A binder for this site on bacterial cytochrome C has to cover a chemically mixed surface. Methionines, prolines and aromatic rings lie beside arginines and an asparagine, so the problem is to shield the nonpolar groups from water without leaving the polar ones short of partners.

Target sequence: MDQYEMTEEISFERDIAPLFKLYRAGMLWRFDMTKYEDVKEHARPILARIRNGNMPPPPYPSLTEEEVARFTGWIQQGFPP

The starting design is a 72-residue helical minibinder: SLVEKLKQMTLLQPYMYLLFAESSEEARIGSSYLKEKKKTTRPSKEERRLYEFALRVIAKIAKELEEKERNQ

This is the structural model for those sequences.
């Protein structure tokens, strides 16, 4: 069983941006959710809408619990690129 | 179909914009816009569900923003 790494850093480019790639065509009109600066600036409002079920709207599938935790962790780590 | 997907993307645009509304007035104007669009576009069953979902969410946001504005 793998132990956690002391430098287990969540990268926006590697780990976060792909979460929003499936929704990009339908969700870019206010933010570019694949662009680091846009997501960092609006991270907490984005997380709030994800957690309360308002984003994404039907018919798009919700993020999984792991995907939400990954986004939350990225914020807690101070938005690593 | 492609045409149906493009219509759904068009329906998503005002919702996504209003989801991050910063004033109760913006949210209320947006709700009126969505109600009018629902009436004039003759949406499919699936599109109607999205309109109804969107109207419910934006109305809640407008109420929350109104309460914040009243407390200032």
């Amino acid at each position: 069983m793998d132990q956690y790494e002391m430098t287990e850093e969540i990268s926006f480019e590697r780990d976060i941006a792909p979460l929003f790639k499936l929704y990009r065509a339908g969700m870019l009109w206010r933010f570019d959710m694949t662009k680091y600066e846009d997501v960092k600036e609006h991270a907490r409002p984005i997380l709030a809408r994800i957690r309360n079920g308002n984003m994404p709207p039907p018919p798009y599938p919700s993020l999984t619990e792991e995907e939400v935790a990954r986004f939350t962790g990225w914020i807690q780590q101070g938005f690593p690129p | 179909s492609l045409v149906e997907k493009l219509k759904q993307m068009t329906l998503l645009q005002p919702y996504m914009y209003l989801l991050f509304a910063e004033s109760s007035e913006e949210a209320r104007i947006g709700s009126s816009y969505l109600k009018e669009k629902k009436k004039t576009t003759r949406p499919s069953k699936e599109e109607r569900r999205l309109y109804e979902f969107a109207l419910r969410v934006i109305a809640k946001i407008a109420k929350e923003l109104e309460e914040k504005e009243r407390n200032q």

All structures and effects here are computed rather than measured, with each effect drawn from a comparison of predicted interfaces. Every mutant is made from, and judged against, the current lead, meaning the best design so far.

## Mutant 1

What follows from combining M9→F, Y17→N and V57→T? In the binder, loop residue M9 grazes target G26 and W29, Y17 in helix 2 rests on target R30, and V57 in helix 4 meets target N54.

The predicted effect is negative, and the starting design remains the current lead. The mutant cannot be placed reliably on the target. Losing the ring against target R30 may contribute, but the three changes cannot be separated.

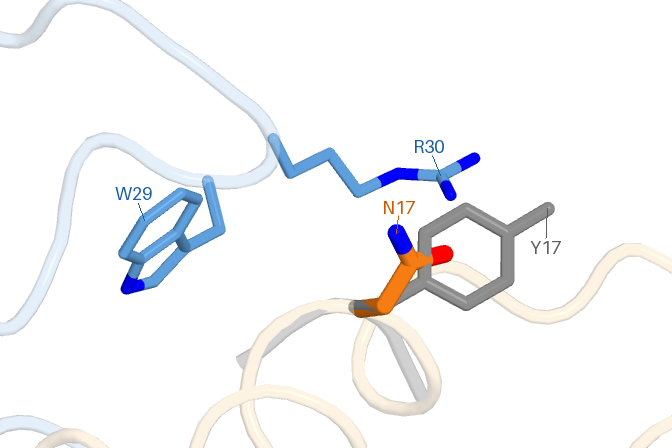
Y17→N is overlaid on the earlier pose, with the old side chain gray, the new one orange, and target W29 and R30 blue. These views use one predicted model apiece and draw its polar contacts as dashes; the discussion ignores those that don't recur across predictions.

## Mutant 2

How does M9→Y fare alone, replacing the loop methionine that brushes target G26 and W29?

It has a strongly negative predicted effect. No dependable binding arrangement emerges, so the cause is uncertain. Perhaps this loop accommodates a slender, flexible chain more easily than a rigid ring.

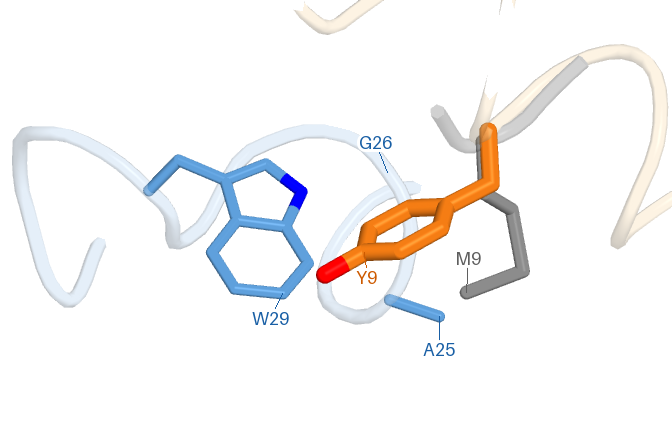
M9→Y is laid onto the earlier pose beside target A25, G26 and W29.

## Mutant 3

Binder Y15, in helix 2, hydrogen-bonds to the backbone of target N54 and lies against target P57. What happens when Y15→F removes its hydroxyl?

The effect is predicted to be negative. The ring still meets target P57, but the hydrogen bond is gone. Elsewhere, binder Q13 gains a hydrogen bond to the backbone of target A25, and binder M16 trades target M55 for G26. These adjustments apparently fail to make up for the hydroxyl's bond.

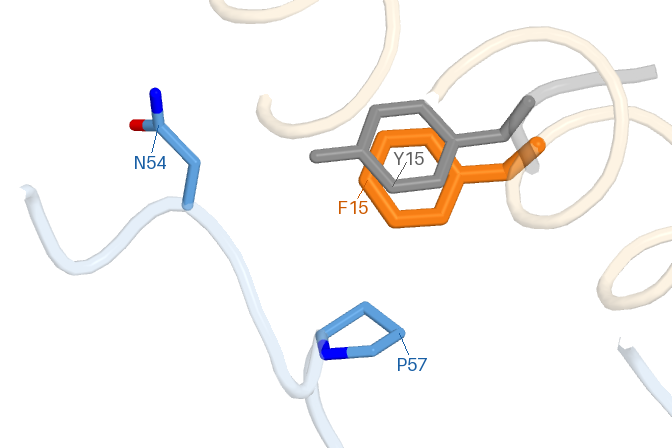
Y15→F is shown with target N54 and P57.

## Mutant 4

What do L12→V, Q13→E and M16→F do together in helix 2? Binder L12 touches target P57 and Y60, binder Q13 has no consistent partner, and binder M16 sits against target M27 and M55.

Their predicted effect is positive, and this mutant becomes the current lead, carrying all three changes forward. Binder F16 keeps target M27 and M55 while also reaching Y23, G26, P57 and Y60. Binder E13 lies against target W29 and hydrogen-bonds to it, and binder V12 retains only target Y60.

Plausibly, the phenyl ring fills a nonpolar hollow, the smaller valine leaves it room, and the carboxylate accepts a bond from the indole NH. No single change can be given the credit.

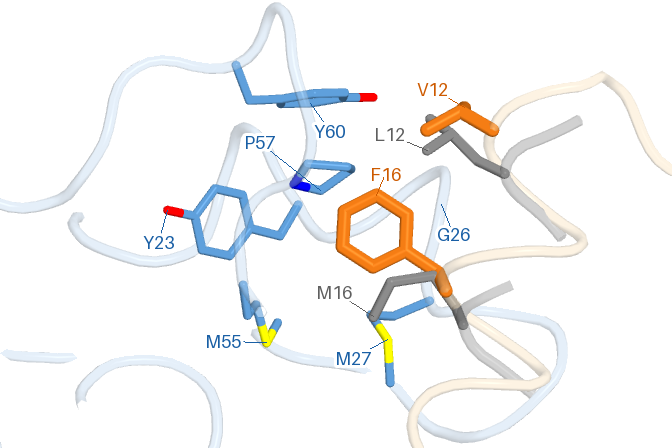
M16→F and L12→V appear among target Y23, G26, M27, M55, P57 and Y60.

## Mutant 5

Binder V57 leans on target N54 from helix 4. What comes of shortening it with V57→A?

The change has a negative predicted effect. Alanine still reaches target N54, while binder I61 gains contact with target R49 and binder L19 stops nestling against it. This exchange suggests that valine's bulk helps set how the helices sit on the target.

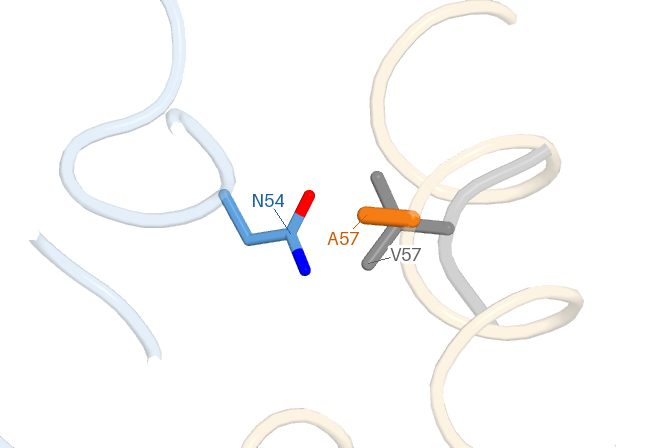
V57→A is shown next to target N54.

## Mutant 6

In the current lead, F20 of helix 2 is surrounded by target M27, R30, F31, P45, I46, R49 and M55. How does F20→M compare?

Here the predicted effect is large and negative. Methionine keeps only target R30, F31 and P45. Being nonpolar is apparently insufficient, since a thin chain cannot span the pocket as a broad, flat ring does.

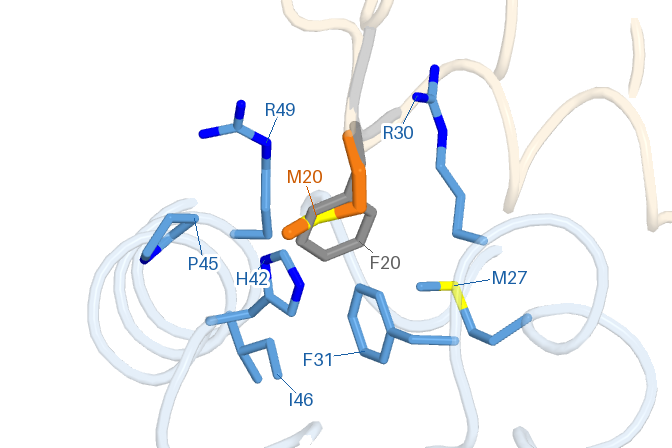
F20→M appears with target M27, R30, F31, H42, P45, I46 and R49.

## Mutant 7

What results from Y17→S, F20→E and R49→L? Binder Y17 lies on target W29 and R30, with a backbone hydrogen bond to the latter, and binder F20 fills the pocket around target F31. The binder's own R49, in helix 4, only skims target P58.

A strongly negative effect is predicted, and the complex has no trustworthy geometry. Burying a carboxylate in a largely nonpolar pocket is a likely cost, although either accompanying change could also matter.

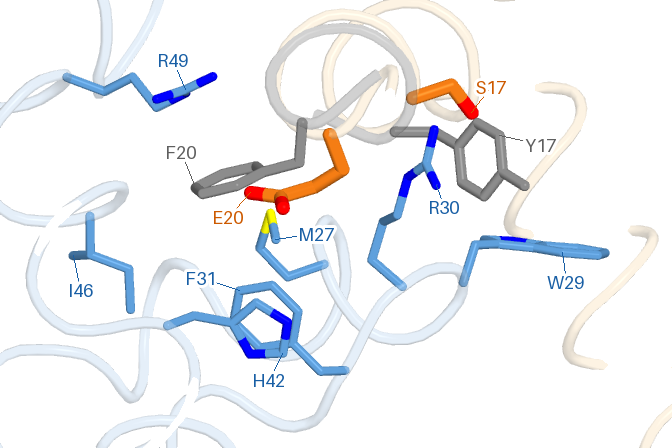
F20→E and Y17→S are overlaid on the earlier pose near target M27, W29, R30, F31, I46 and R49.

## Mutant 8

How does the binder respond to Y15→F, F16→S and L19→A in helix 2? Its Y15 bonds to the backbone of target N54, and its F16 occupies the hollow around target M27, M55 and Y60. Its L19 touches target R49, N54 and M55, with a backbone hydrogen bond to that arginine.

The predicted effect is sharply negative, leaving the binder's position uncertain. Together the changes remove a hydroxyl and much nonpolar surface, which probably undermines the center of the interface.

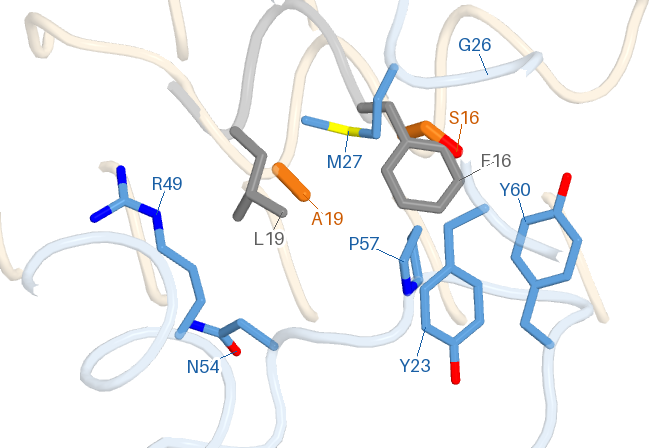
F16→S and L19→A are shown with target Y23, G26, M27, R49, N54, P57 and Y60.

## Mutant 9

Binder K5, in helix 1, lies against target W29. What does K5→L do?

Its predicted effect is strongly negative, with no reliable complex to inspect. Lysine can lay its long chain along an indole while keeping its charge near the ring or in water. The shorter, branched leucine may be unable to play that role.

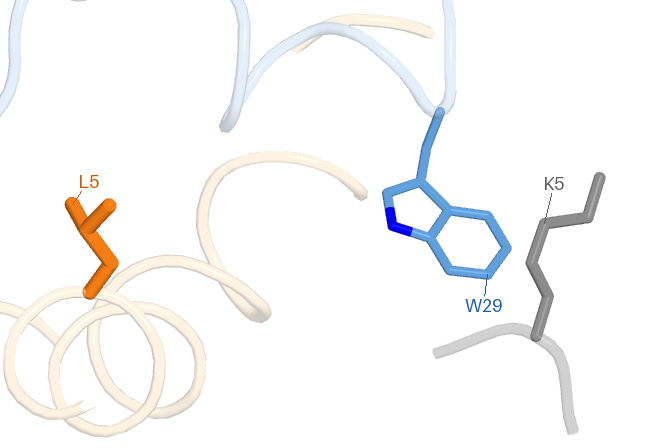
K5→L is laid onto the earlier pose beside target W29.

## Mutant 10

What is the effect of L19→Y, E22→D and F53→Y? Binder L19 meets target R49, N54 and M55, and binder E22, in a loop, forms a salt bridge with target R30. Binder F53, in helix 4, covers target N54, P57 and P58.

The prediction is negative by a wide margin, and new contacts cannot be assigned. The tyrosines might crowd the interface, or aspartate might fall short of the arginine, but neither idea is tested separately.

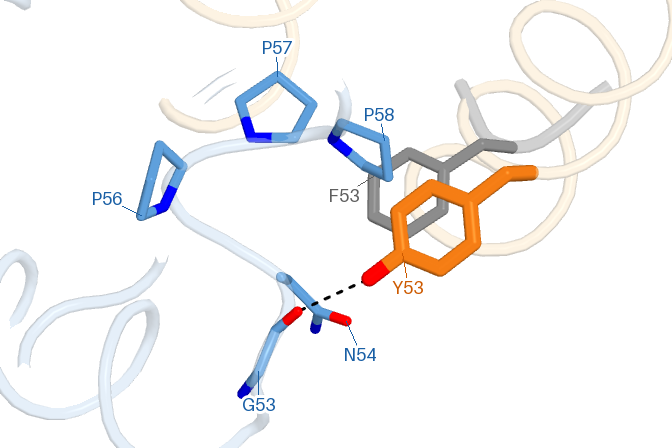
F53→Y appears with target G53, N54, P56, P57 and P58.

## Mutant 11

Binder M9 now rests on target W29, binder V12 on target Y60, and binder Y17 on target W29 and R30. Where do M9→L, V12→L and Y17→D take the design?

Together they have a large negative predicted effect, and the binder finds no convincing placement. Two changes alter the surroundings of target W29, while the restored leucine at position 12 might crowd binder F16. Their shares are unknown.

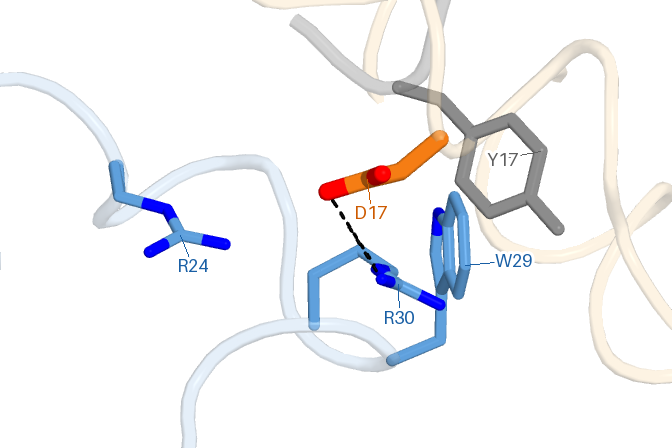
Y17→D is shown with target R24, W29 and R30.

## Mutant 12

Binder E13, in helix 2, both touches and hydrogen-bonds to target W29. What if E13→Y puts a ring there?

The predicted effect is heavily negative. The modelled complex is too uncertain to read, but tyrosine may be too bulky to reproduce glutamate's approach to the indole NH.

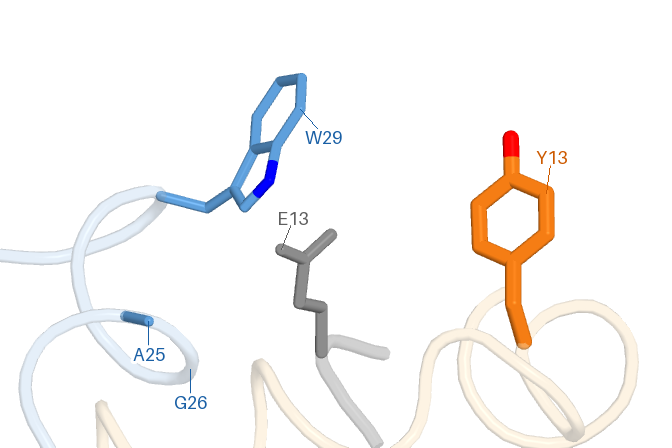
E13→Y is overlaid on the earlier pose near target A25, G26 and W29.

## Mutant 13

Binder P14 sits in helix 2 and makes no lasting contact with the target. How does P14→T fare?

The predicted effect is strongly positive, so T14 is carried forward and this mutant becomes the current lead. Threonine has no steady target partner either, and the only added contact is binder R49 settling against target P58, which hardly explains so large a gain. Proline lacks a backbone NH and restricts local geometry, so replacing it may let helix 2 present the neighboring side chains better.

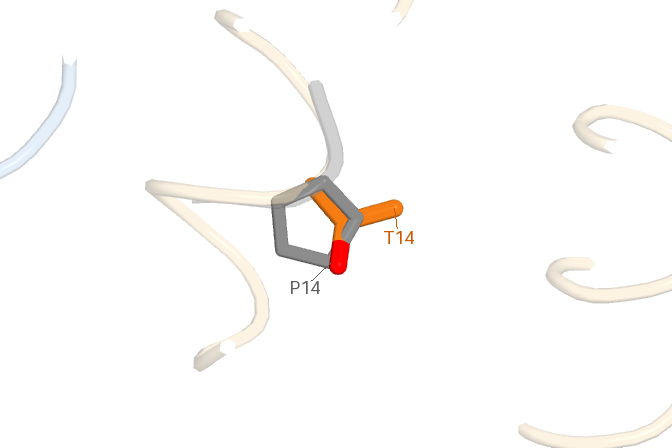
P14→T is shown with no target residue near enough to draw.

## Mutant 14

What does M9→L do by itself, given that the binder's loop methionine lies against target W29?

It produces a large negative predicted effect. Leucine still touches target W29, but binder E13 loses its hydrogen bond to that residue. A branched side chain may disturb the arrangement around the indole. Along with the aromatic replacements, this suggests that position 9 benefits from methionine's flexible, unbranched shape.

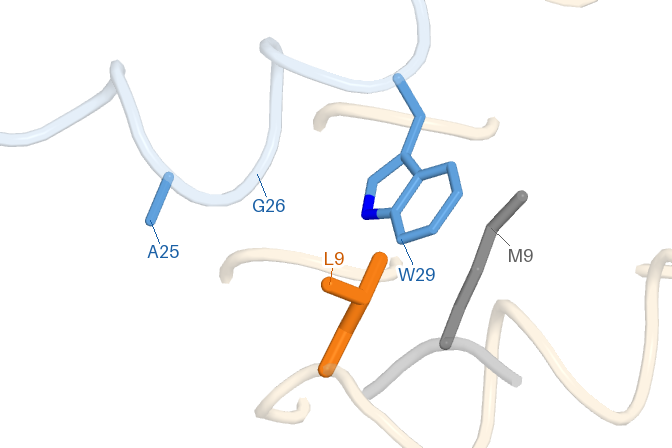
M9→L appears beside target A25, G26 and W29.

## Mutant 15

Binder Y17 lies across target W29 and R30 and has a backbone hydrogen bond to that arginine. What happens with Y17→D alone?

The effect is predicted to be strongly negative. Aspartate keeps those contacts and even adds a hydrogen bond to target W29 and a salt bridge with target R30. However, binder Q8 and E13 both lose contact with the tryptophan, including the E13 hydrogen bond. The new polar links probably cannot repay the loss of a broad ring and the disruption around it.

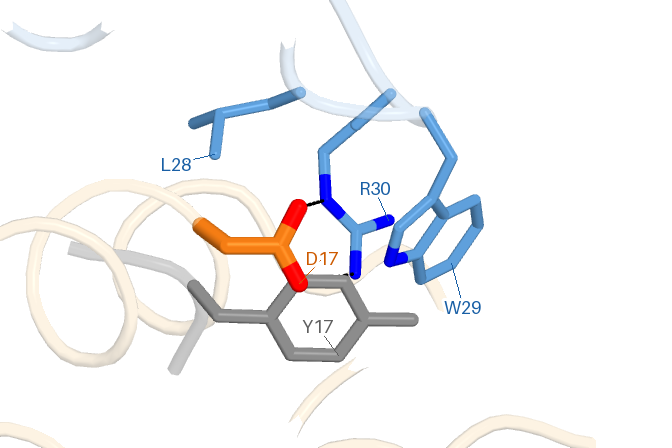
Y17→D is shown with target L28, W29 and R30.

## Mutant 16

Binder A59, in helix 4, has no regular partner on the target. What follows from A59→P?

The predicted effect is about neutral, and the current lead keeps its alanine. Proline makes no steady target contact either, while binder E22 gains packing against target R30. Proline often distorts helices, but this one lies beyond the contacting stretch of helix 4, which may explain the tolerance.

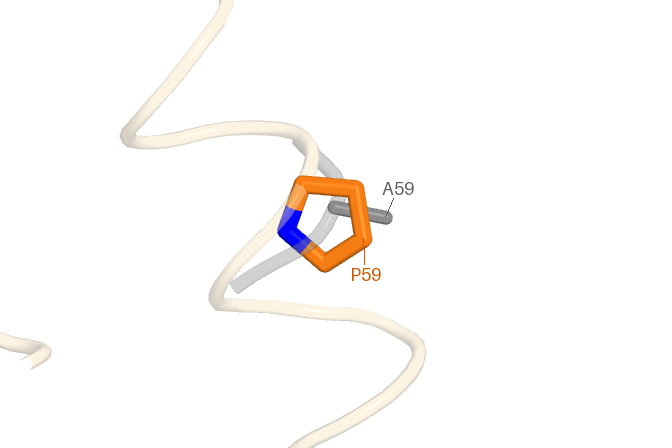
A59→P is shown without target residues, as none lies close enough.

## Mutant 17

How do Y17→Q, F20→L and E22→M act together? All three binder residues meet target R30: Y17 while also touching target W29, F20 from within its pocket, and E22 through a salt bridge.

Their predicted effect is strongly negative, and no credible docked arrangement results. Removing two rings and a complementary charge plausibly leaves the arginine poorly matched, though the blame cannot be divided.

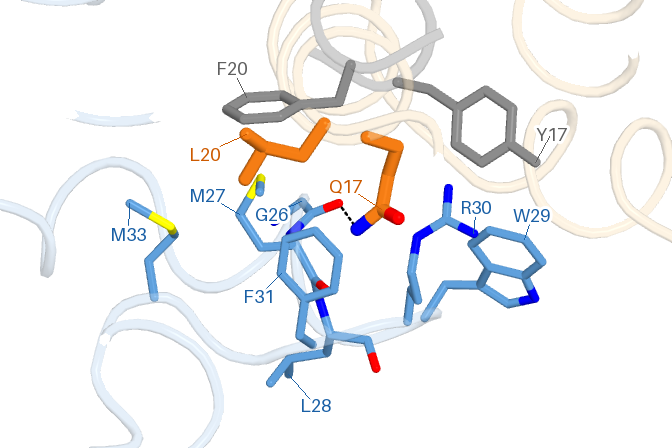
F20→L and Y17→Q appear with target G26, M27, L28, W29, R30, F31 and M33.

## Mutant 18

What does F20→Q do in place of the binder ring that touches target M27, R30, F31, P45, I46, R49 and M55?

A large negative effect is predicted. Glutamine gains a backbone hydrogen bond to target R30 but rests only on target M27 and R30. As with methionine, the likely problem is that much of the pocket goes unfilled.

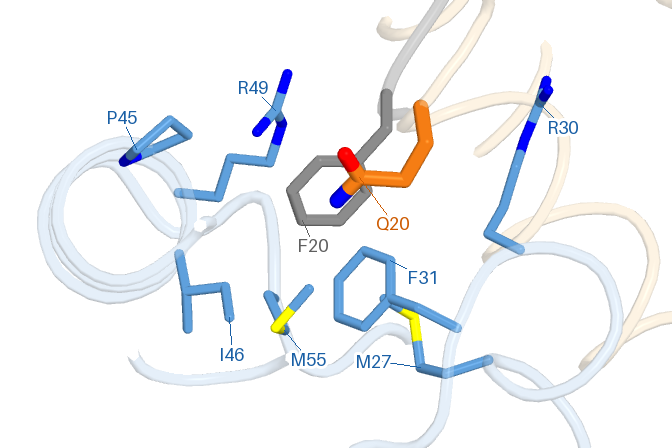
F20→Q is shown among target M27, R30, F31, P45, I46, R49 and M55.

## The resulting design

The best design overall is mutant 13, which carries L12→V, Q13→E, P14→T and M16→F. Relative to the start, their combined predicted effect is strongly positive.

Its sequence is: SLVEKLKQMTLVETYFYLLFAESSEEARIGSSYLKEKKKTTRPSKEERRLYEFALRVIAKIAKELEEKERNQ

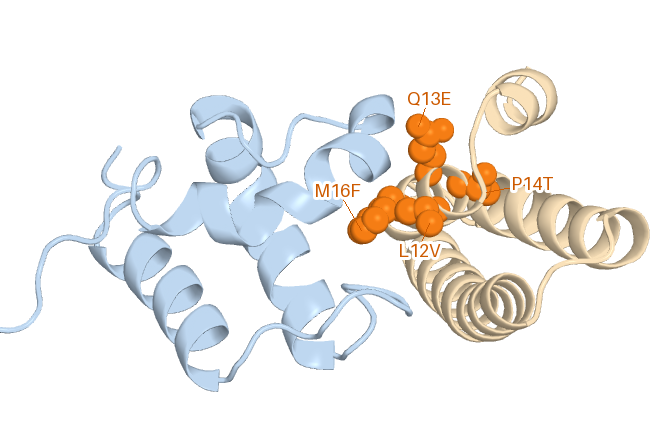
The whole final complex shows the target in pale blue and the binder in pale orange, with side chains that differ from the start as orange spheres.

## What this target wants

The predictions favor an interface built on binder helix 2. Phenylalanine at position 20 fills the pocket around target F31, I46 and M55, and neither methionine nor glutamine substitutes for it. Binder F16, favored together with V12 and E13, spans target M27, M55, P57 and Y60. Binder Y15 offers its hydroxyl to the backbone of target N54, with binder L19 close by. Threonine is preferred to proline at position 14, probably for the helix's sake.

Around this core, target W29 is enclosed by binder K5, Q8, M9, E13 and Y17. The favored side chains are long and flexible at 5 and 9, a hydrogen-bond acceptor at 13 and an aromatic ring at 17. Binder E22 and E26 pair with target R30 in the model. On helix 4, binder R49, L50, F53 and V57 cover target N54, P57 and P58, with valine preferred to alanine at 57.

The predictions argue against shrinking the core rings or exchanging them for small polar groups, removing the hydroxyl of binder Y15, and placing branched or bulky residues at binder positions 5, 9 and 13. An added salt bridge or hydrogen bond is also a poor trade here when it costs the surrounding packing.